The target was the GIY-YIG domain of UvrABC system protein C from Vibrio parahaemolyticus serotype O3:K6.

Target sequence: HQPGVYRMYNADAVVIYVGKAKDLQKRLSSYFRKKVDSEKTRALVSNIAKIDVTVTHTETEALILEHNYIKQYLPKYNV

Starting nanobody, numbered sequentially along the chain: QGQLVESGGGLVQPGGSLRLSCADAGDITLWVRMAWYRQAPGKERELVARILLFEDTDYADFVKGRFTISRDNAKSTLYLQMNSLKPEDTAMYYCARPVGRDSSSGYWGQGTRVTVSA

Structure prediction before any mutation:
């Protein structure tokens, strides 16, 4: 129900993907459903060890935070 | 951030029940793989149960349906419901978040003691 940003880490504690969502729980659960259409998404999910979640008050805050994290971490799975 | 804190241990009679909890202090962190381990005095630490994010659970053979691992992702909390407890279940119980395929390479809490005796 909450907007925010998530950082996906691999087993070596490296941030490998950053995303934002209007509903964090709905978005995150979609990555782990049993059937995923994208090969890139399947590769991402197979490498995730943990996910840090940051709830924001607004979607605009989430957008800014997502942008800053992408610039900071340069995650492998973000283009 | 990311310190695991176990609770819910205690003294209970054979046949009794306890519910262990493990909370991650700080920000909401969703570990993809989480587990409960236990260690009795003089014995090696052994896996009790393992759970994936949104998915499968796995139990050690000695559990035999008596324990249930679960998690509340909204609260970033891991649980172990322990029923039909036996004296041989007496041990220190640890919450773990394995960061690779080898569970020994993860982070551990300090543990919570479970004692099952008449």
């Amino acid at each position: 129900h909450q907007p925010g940003v998530y950082r996906m880490y691999n087993a070596d504690a490296v941030v490998i993907y950053v995303g934002k969502a209007k509903d964090l729980q709905k978005r995150l659960s979609s990555y782990f459903r049993k059937k995923v259409d994208s090969e890139k998404t399947r590769a991402l999910v197979s490498n995730i060890a943990k996910i840090d979640v940051t709830v924001t008050h607004t979607e605009t805050e989430a957008l800014i935070l997502e942008h800053n994290y992408i610039k900071q971490y340069l995650p492998k799975y973000n283009v | 951030q990311g310190q695991l804190v176990e609770s819910g241990g205690g003294l209970v009679q054979p046949g009794g029940s306890l519910r262990l909890s493990c909370a991650d202090a700080g920000d909401i962190t969703l570990w993809v793989r989480m587990a409960w381990y236990r260690q009795a005095p003089g014995k090696e630490r052994e896996l009790v149960a393992r759970i994936l994010l949104f998915e499968d659970t796995d139990y050690a053979d000695f559990v035999k349906g008596r324990f249930t691992i679960s998690r509340d992702n909204a609260k970033s909390t891991l649980y172990l419901q322990m029923n039909s407890l036996k004296p041989e279940d007496t041990a220190m119980y640890y919450c773990a978040r394995p960061v690779g395929r080898d569970s020994s390479s993860g982070y551990w809490g300090q543990g919570t003691r479970v004692t099952v005796s008449a």

All structures and binding effects described here were predicted by computation, not measured in a laboratory.

## Design 1

The substitutions p.Ile28Asn/p.Asp56Asn left predicted binding about unchanged, so the starting nanobody remained the template. That template had no reliable docking position. The new Asn28 in CDR1 only grazed target Ile51 and Asp52, while Asn56 in CDR2 found no lasting partner.

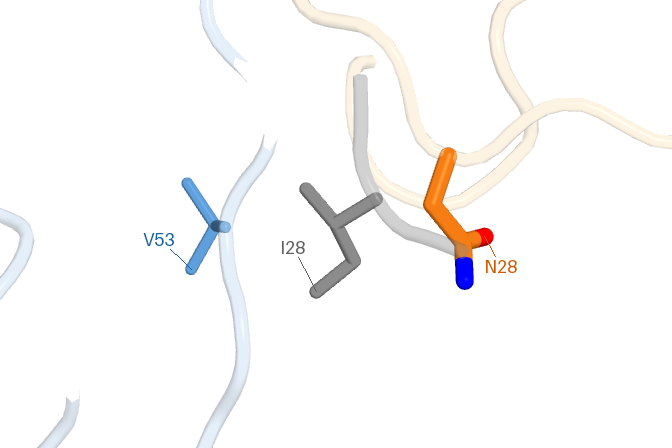
Substitution p.Ile28Asn, with the old side chain in gray, the new one in orange and target Val53 in blue. Here and below, any dashes link polar atoms that lie close in one sampled model; the discussion ignores those that don't recur across predictions.

## Design 2

With p.Ile28Asn/p.Asp56Asn/p.Val99Leu, the nanobody was a better predicted binder and became the template. Neither asparagine held a steady contact, and Leu99 in CDR3 brushed target Ala11 and Ala49. Only the leucine distinguished this design from the first. Its longer side chain may have reached these small nonpolar residues more easily, although such light contact explained little.

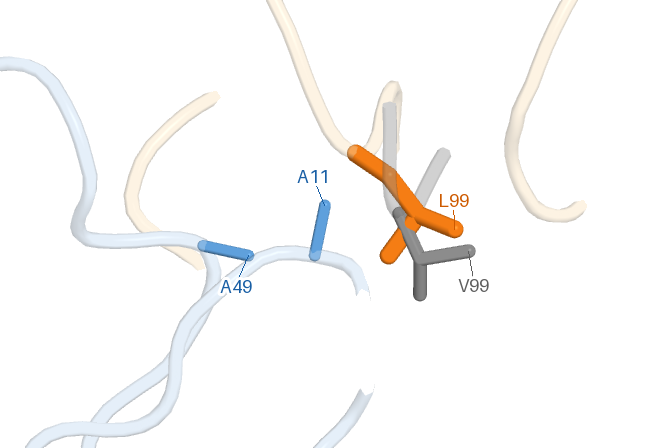
Substitution p.Val99Leu with target Ala11 and Ala49.

## Design 3

The combination p.Val32Pro/p.Arg33Ile/p.Leu52Asp was predicted to be very harmful, and docking became uncertain. In the template, Val32 lay against target Phe32, Ile48 and Ala49 and shared a backbone hydrogen bond with Ala49. Binder Arg33 bonded to the backbone of target Ile48, which an isoleucine side chain cannot do, whereas binder Leu52 had no regular contact. The three effects could not be separated.

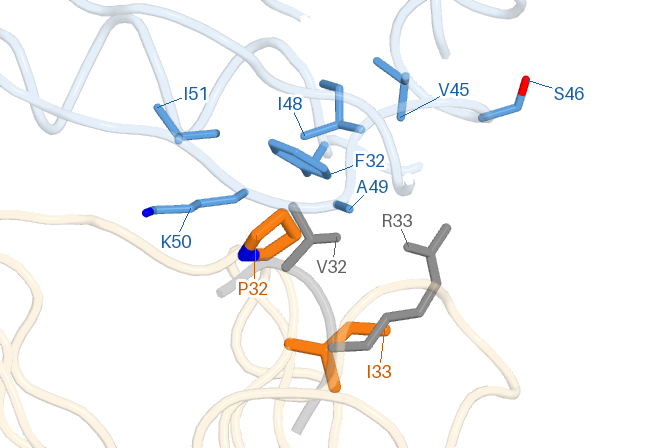
Substitutions p.Val32Pro/p.Arg33Ile with target Phe32, Ile48 and Ala49.

## Design 4

The exchanges p.Trp31Tyr/p.Phe54Tyr were predicted to be harmless but offered no advantage and were not retained. Like their predecessors, Tyr31 rested on target Lys50 and Tyr54 on target Leu28, Ser29 and Phe32. One aromatic ring apparently stood in for another at both sites.

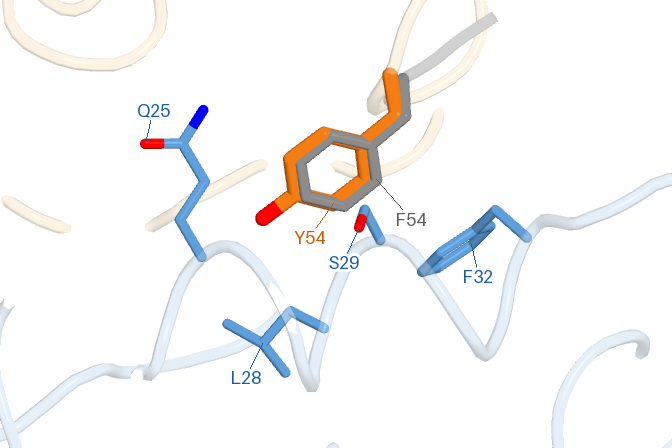
Substitution p.Phe54Tyr with target Leu28, Ser29 and Phe32.

## Design 5

The modelled interface deteriorated sharply with p.Leu30Phe/p.Val32Met/p.Phe54Asn, leaving no dependable binding geometry. Template Leu30 had contacted target Ile51 and Val53 and bonded, backbone to backbone, with Ile51. Larger residues at binder positions 30 and 32 may have hindered this close approach, while Asn54 lacked the ring that had covered target Leu28, Ser29 and Phe32.

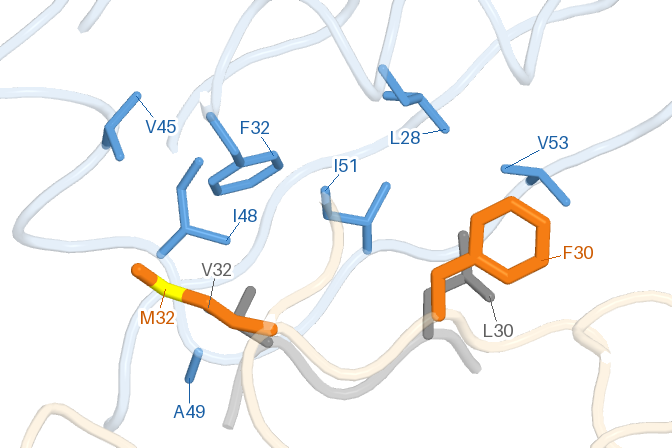
Substitutions p.Leu30Phe/p.Val32Met with target Phe32, Ile51 and Val53.

## Design 6

The p.Arg33Ser/p.Phe54Tyr design was a far poorer predicted binder and could not be placed reliably. Since Tyr54 had been tolerated in design 4, Ser33 was the likelier cause. Serine was probably too short to reproduce the arginine's hydrogen bond to the backbone of target Ile48.

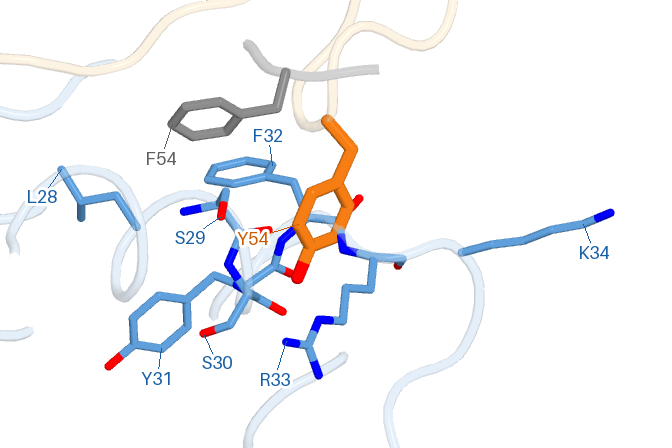
Substitution p.Phe54Tyr, with the variant laid onto the template's pose, beside target Leu28, Ser29 and Phe32.

## Design 7

Introducing p.Val32Tyr/p.Arg33Met was predicted to be strongly harmful, and no convincing complex formed. Tyrosine may have been too bulky for the valine's place against target Phe32, Ile48 and Ala49. Methionine kept much of the arginine's length but could not donate its side-chain hydrogen bond.

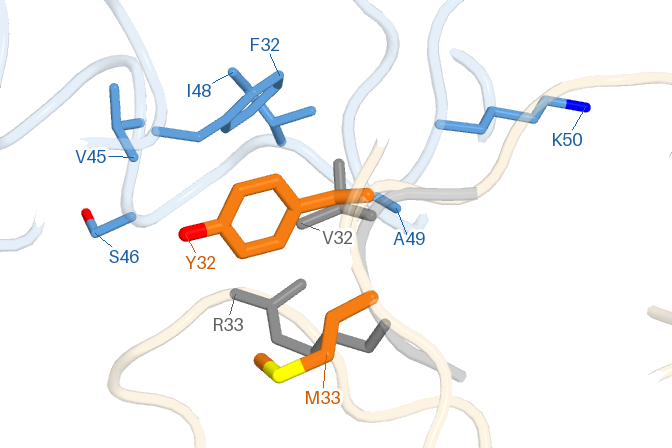
Substitutions p.Val32Tyr/p.Arg33Met with target Phe32, Ile48 and Ala49.

## Design 8

The set p.Val32Ile/p.Arg33Phe/p.Leu53Ile gave a much poorer predicted binder with no settled orientation. The isoleucines were conservative replacements for residues that had both touched target Phe32. Phenylalanine removed the donor to target Ile48, making loss of binder Arg33 a recurring suspect, although it was not tested alone.

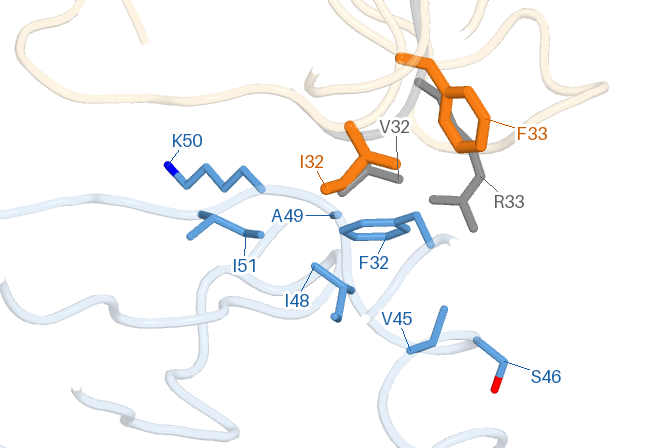
Substitutions p.Val32Ile/p.Arg33Phe with target Phe32, Ile48 and Ala49.

## Design 9

With p.Val32Pro/p.Pro98Leu/p.Gly100Arg, the modelled interface improved, and this design became the template. Pro32, which has no amide hydrogen, gave up the backbone bond to target Ala49 and sat against target Phe32 and Ile51. At two previously unengaged CDR3 positions, Leu98 grazed target Ala49 and Arg100 lay against target Ala11. Binder Asn28 gained a backbone bond to target Val53, while binder Phe54 left target Leu28. No single substitution could be credited, but proline now seemed an unlikely sole cause of the result in design 3.

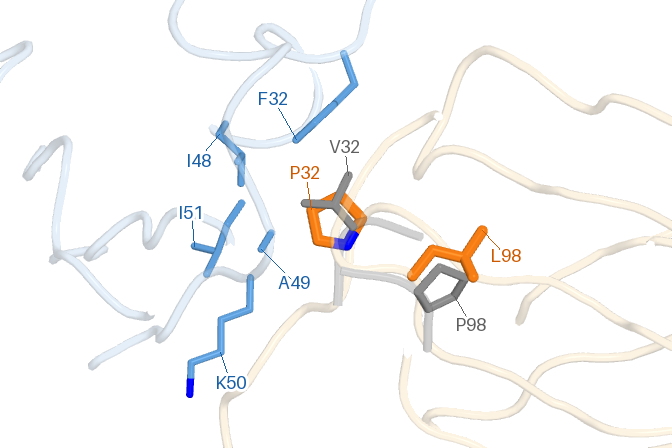
Substitutions p.Val32Pro/p.Pro98Leu with target Phe32, Ala49 and Ile51.

## Design 10

The pair p.Asn28Ile/p.Leu30Ile was predicted to be very harmful. Binder position 28 lost its backbone bond to target Val53 and merely skimmed that strand. Ile30 kept the backbone bond to target Ile51 but shifted its packing from that residue to Val53. Weaker pairing with the strand was a plausible explanation.

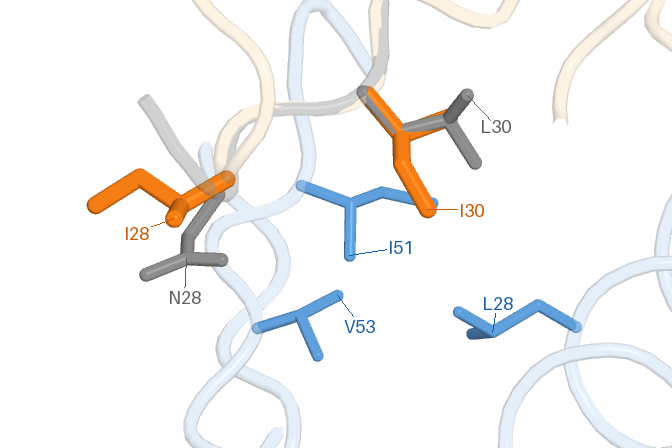
Substitutions p.Asn28Ile/p.Leu30Ile with target Leu28, Ile51 and Val53.

## Design 11

The p.Leu30Ile/p.Ser104Asp design was a better predicted binder and replaced the template. Ile30 again bonded to target Ile51 and leaned on target Val53, while binder position 104 had no steady contact before or after. These contacts did not clearly explain the gain, but the comparison implicated Ile28 in design 10.

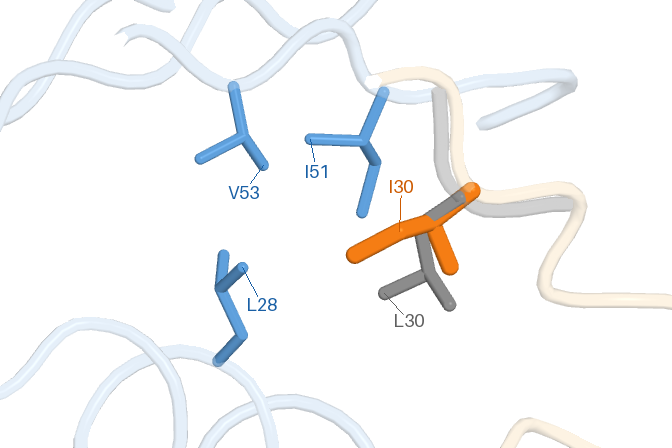
Substitution p.Leu30Ile with target Leu28, Ile51 and Val53.

## Design 12

After p.Asn28Met/p.Pro32Leu, the modelled interface deteriorated severely and the nanobody's placement became uncertain. Template Asn28 had both touched and hydrogen-bonded to target Val53, and Pro32 had fitted against target Phe32 and Ala49. Two larger, more flexible residues may have disturbed the shape of CDR1.

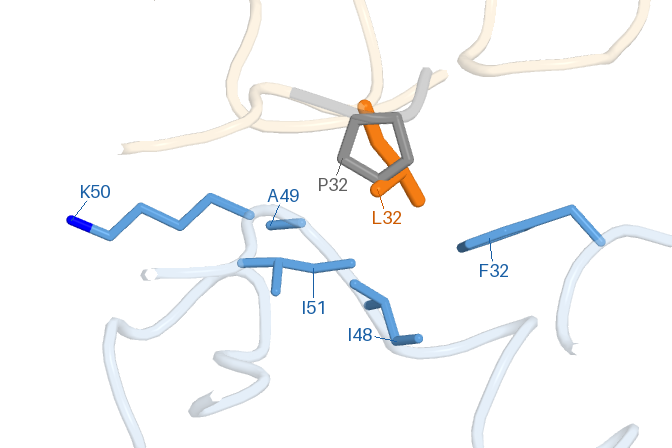
Substitution p.Pro32Leu with target Phe32 and Ala49.

## Design 13

The substitutions p.Arg33His/p.Leu98Gly produced a far poorer predicted binder. In this template, Arg33 bonded to the backbone of target Val45, Ser46 and Ile48, whereas the shorter histidine reached only Ile48. Gly98 lost the faint contact with target Ala49, and binder Asn56 and Arg100 parted from target Lys34 and Ala11, respectively. Arginine's broad guanidinium group probably suited the carbonyls exposed at the end of this target helix.

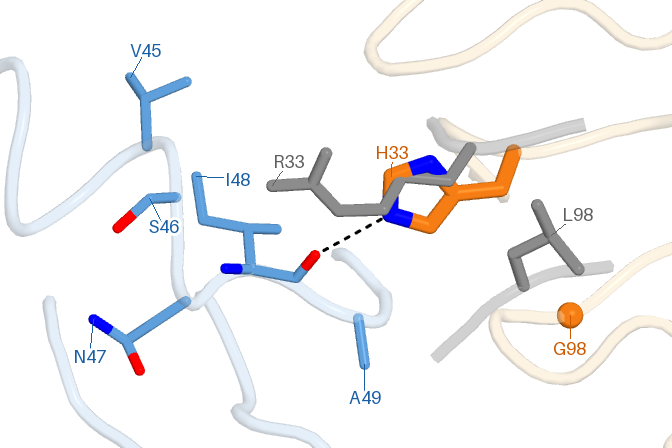
Substitutions p.Arg33His/p.Leu98Gly with target Val45, Ser46, Ile48 and Ala49.

## Design 14

The combination p.Thr29Arg/p.Ile30Tyr/p.Trp31Glu was predicted to be highly harmful and yielded no trustworthy complex. Template Thr29 had hydrogen-bonded to target Asp52 and, with binder Trp31, contacted target Lys50. Although the new charges nominally complemented those target residues, they probably could not replace the close fit. Tyr30 may also have crowded target Ile51 and Val53.

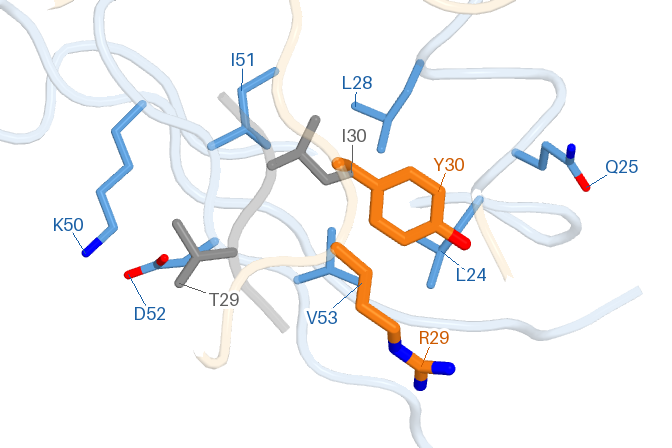
Substitutions p.Thr29Arg/p.Ile30Tyr with target Lys50, Ile51, Asp52 and Val53.

## Design 15

The reversions p.Asn28Ile/p.Pro32Val/p.Asn56Asp made a much poorer predicted binder. Ile28 kept the backbone bond to target Val53 without the packing, and Asp56 lost target Lys34. Binder Arg33 released target Val45, and binder Leu52 left target Phe32. These losses apparently outweighed Val32's restored bond to target Ala49 and new contacts from binder Phe54 and Leu99. A missing Val53 bond therefore could not explain both setbacks involving Ile28.

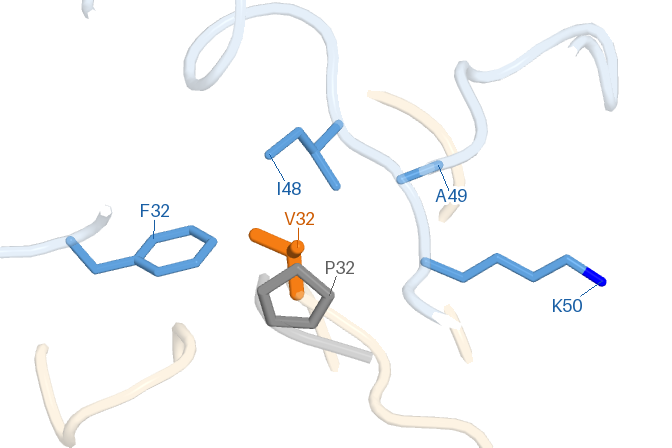
Substitution p.Pro32Val with target Phe32, Ile48 and Ala49.

## Design 16

The pair p.Phe54Gly/p.Ser105Glu was predicted to be helpful and entered the template. By this stage binder Phe54 only brushed target Ser29, and Gly54 lightly touched target Ser29 and Phe32. Binder position 105 remained unengaged, but Leu53 gained contact with target Leu28. Removing the ring may have let this leucine settle against the helix, although a contribution from Glu105 could not be excluded.

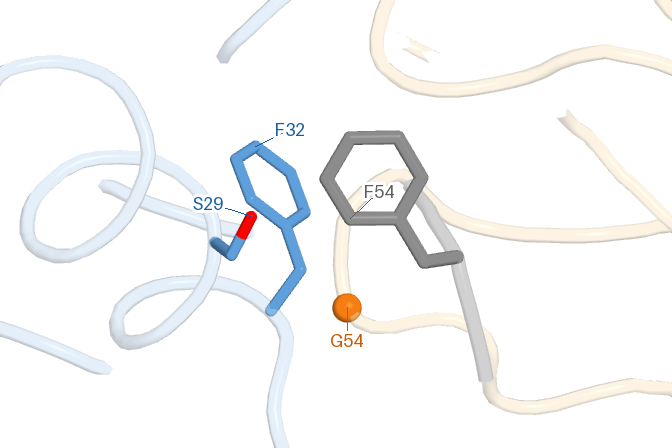
Substitution p.Phe54Gly, with the earlier binder laid onto the new pose, beside target Ser29 and Phe32.

## Design 17

With p.Leu53Lys/p.Arg100Asn, the modelled interface deteriorated greatly. Leu53 had covered target Leu28, Ser29 and Phe32, of which lysine retained only Phe32. Asn100 lost the arginine's salt bridge to target Asp12 and scarcely reached target Ala11. Binder Pro32 also left target Ala49, though binder Ile30 gained target Val53. Both the charge introduced on a largely nonpolar patch and the lost ion pair probably contributed.

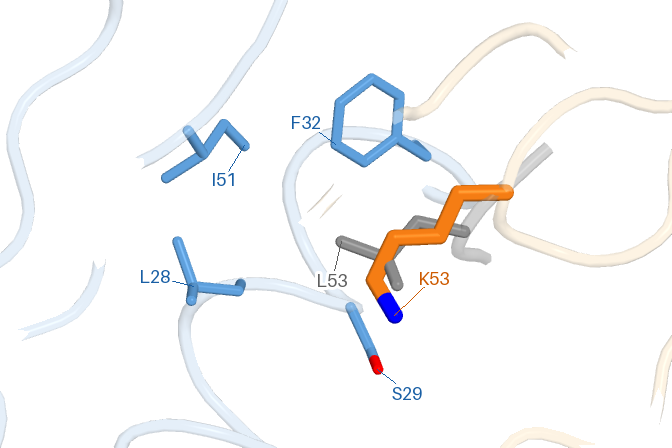
Substitution p.Leu53Lys with target Leu28, Ser29 and Phe32.

## Design 18

The p.Ile30Leu/p.Leu53Pro design was a poorer predicted binder. Leu30 kept its backbone bond and added packing against target Leu28 and Val53, while Pro53 exchanged the leucine's helical patch for target Val45. Binder Pro32, Gly54 and Ala74 gained contacts, but Arg33 lost its bond to target Val45 and Leu99 left target Ala49. The rearrangement suggested that new contacts did not compensate for those displaced.

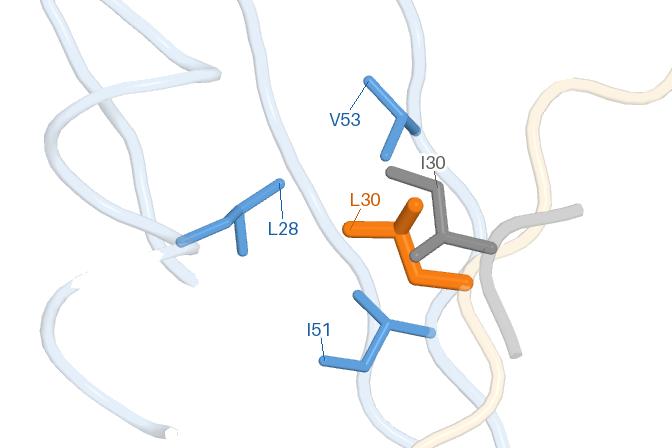
Substitution p.Ile30Leu with target Leu28, Ile51 and Val53.

## Design 19

Introducing p.Pro32Val/p.Arg100Ser was predicted to be very harmful. Val32 packed more widely than proline and recovered the backbone bond to target Ala49, but Ser100 held neither target Ala11 nor Asp12. Binder Leu53 and Leu99 also lost target Ser29 and Ala49, respectively. As in design 17, the result was consistent with an important role for Arg100 without isolating it.

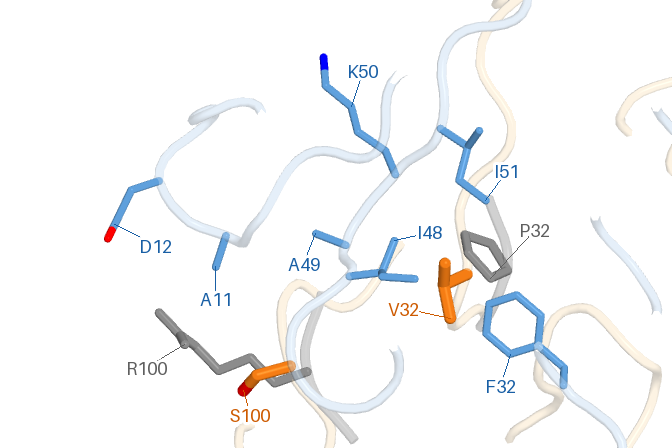
Substitutions p.Pro32Val/p.Arg100Ser with target Ala11, Asp12, Phe32 and Ala49.

## Preferences of the target

Design 16 was the best overall and a far better predicted binder than the starting nanobody, with a confidently modelled interface. It carried p.Ile28Asn/p.Leu30Ile/p.Val32Pro/p.Phe54Gly/p.Asp56Asn/p.Pro98Leu/p.Val99Leu/p.Gly100Arg/p.Ser104Asp/p.Ser105Glu.

Final sequence: QGQLVESGGGLVQPGGSLRLSCADAGDNTIWPRMAWYRQAPGKERELVARILLGENTDYADFVKGRFTISRDNAKSTLYLQMNSLKPEDTAMYYCARLLRRDSDEGYWGQGTRVTVSA

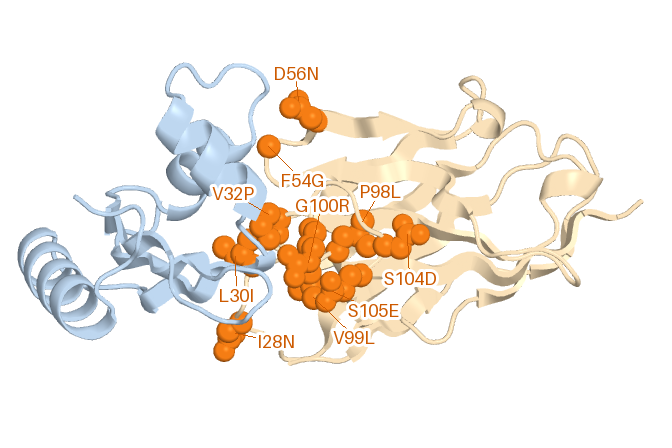
The whole final complex, with the target in pale blue, the binder in pale orange and side chains that differ from the start as orange spheres.

The predictions favored a CDR1 fitted closely to the target strand, with Thr29 bonding to target Asp52, an aliphatic residue at position 30 pairing its backbone with target Ile51, and an aromatic residue at 31 against target Lys50. They also favored a compact residue at 32, proline in the best designs, against target Phe32 and Ala49, and arginine at 33 to bond to the backbone of target Val45 and Ile48.

In CDR2, the preferred arrangement placed a nonpolar Leu53 on target Leu28, Ser29 and Phe32, with a small Gly54 beside it and Asn56 bonding to the backbone of target Phe32. In CDR3, it placed Leu99 on target Ala49 and the long, positive Arg100 across target Ala11 to Asp12.

The predictions disfavored designs that replaced binder Arg33, Leu53 or Arg100, put an aromatic ring at 30, enlarged position 32 beyond valine or proline, or exchanged Asn28 for a hydrophobic residue. Because those substitutions always came with others, each of these preferences remained an inference.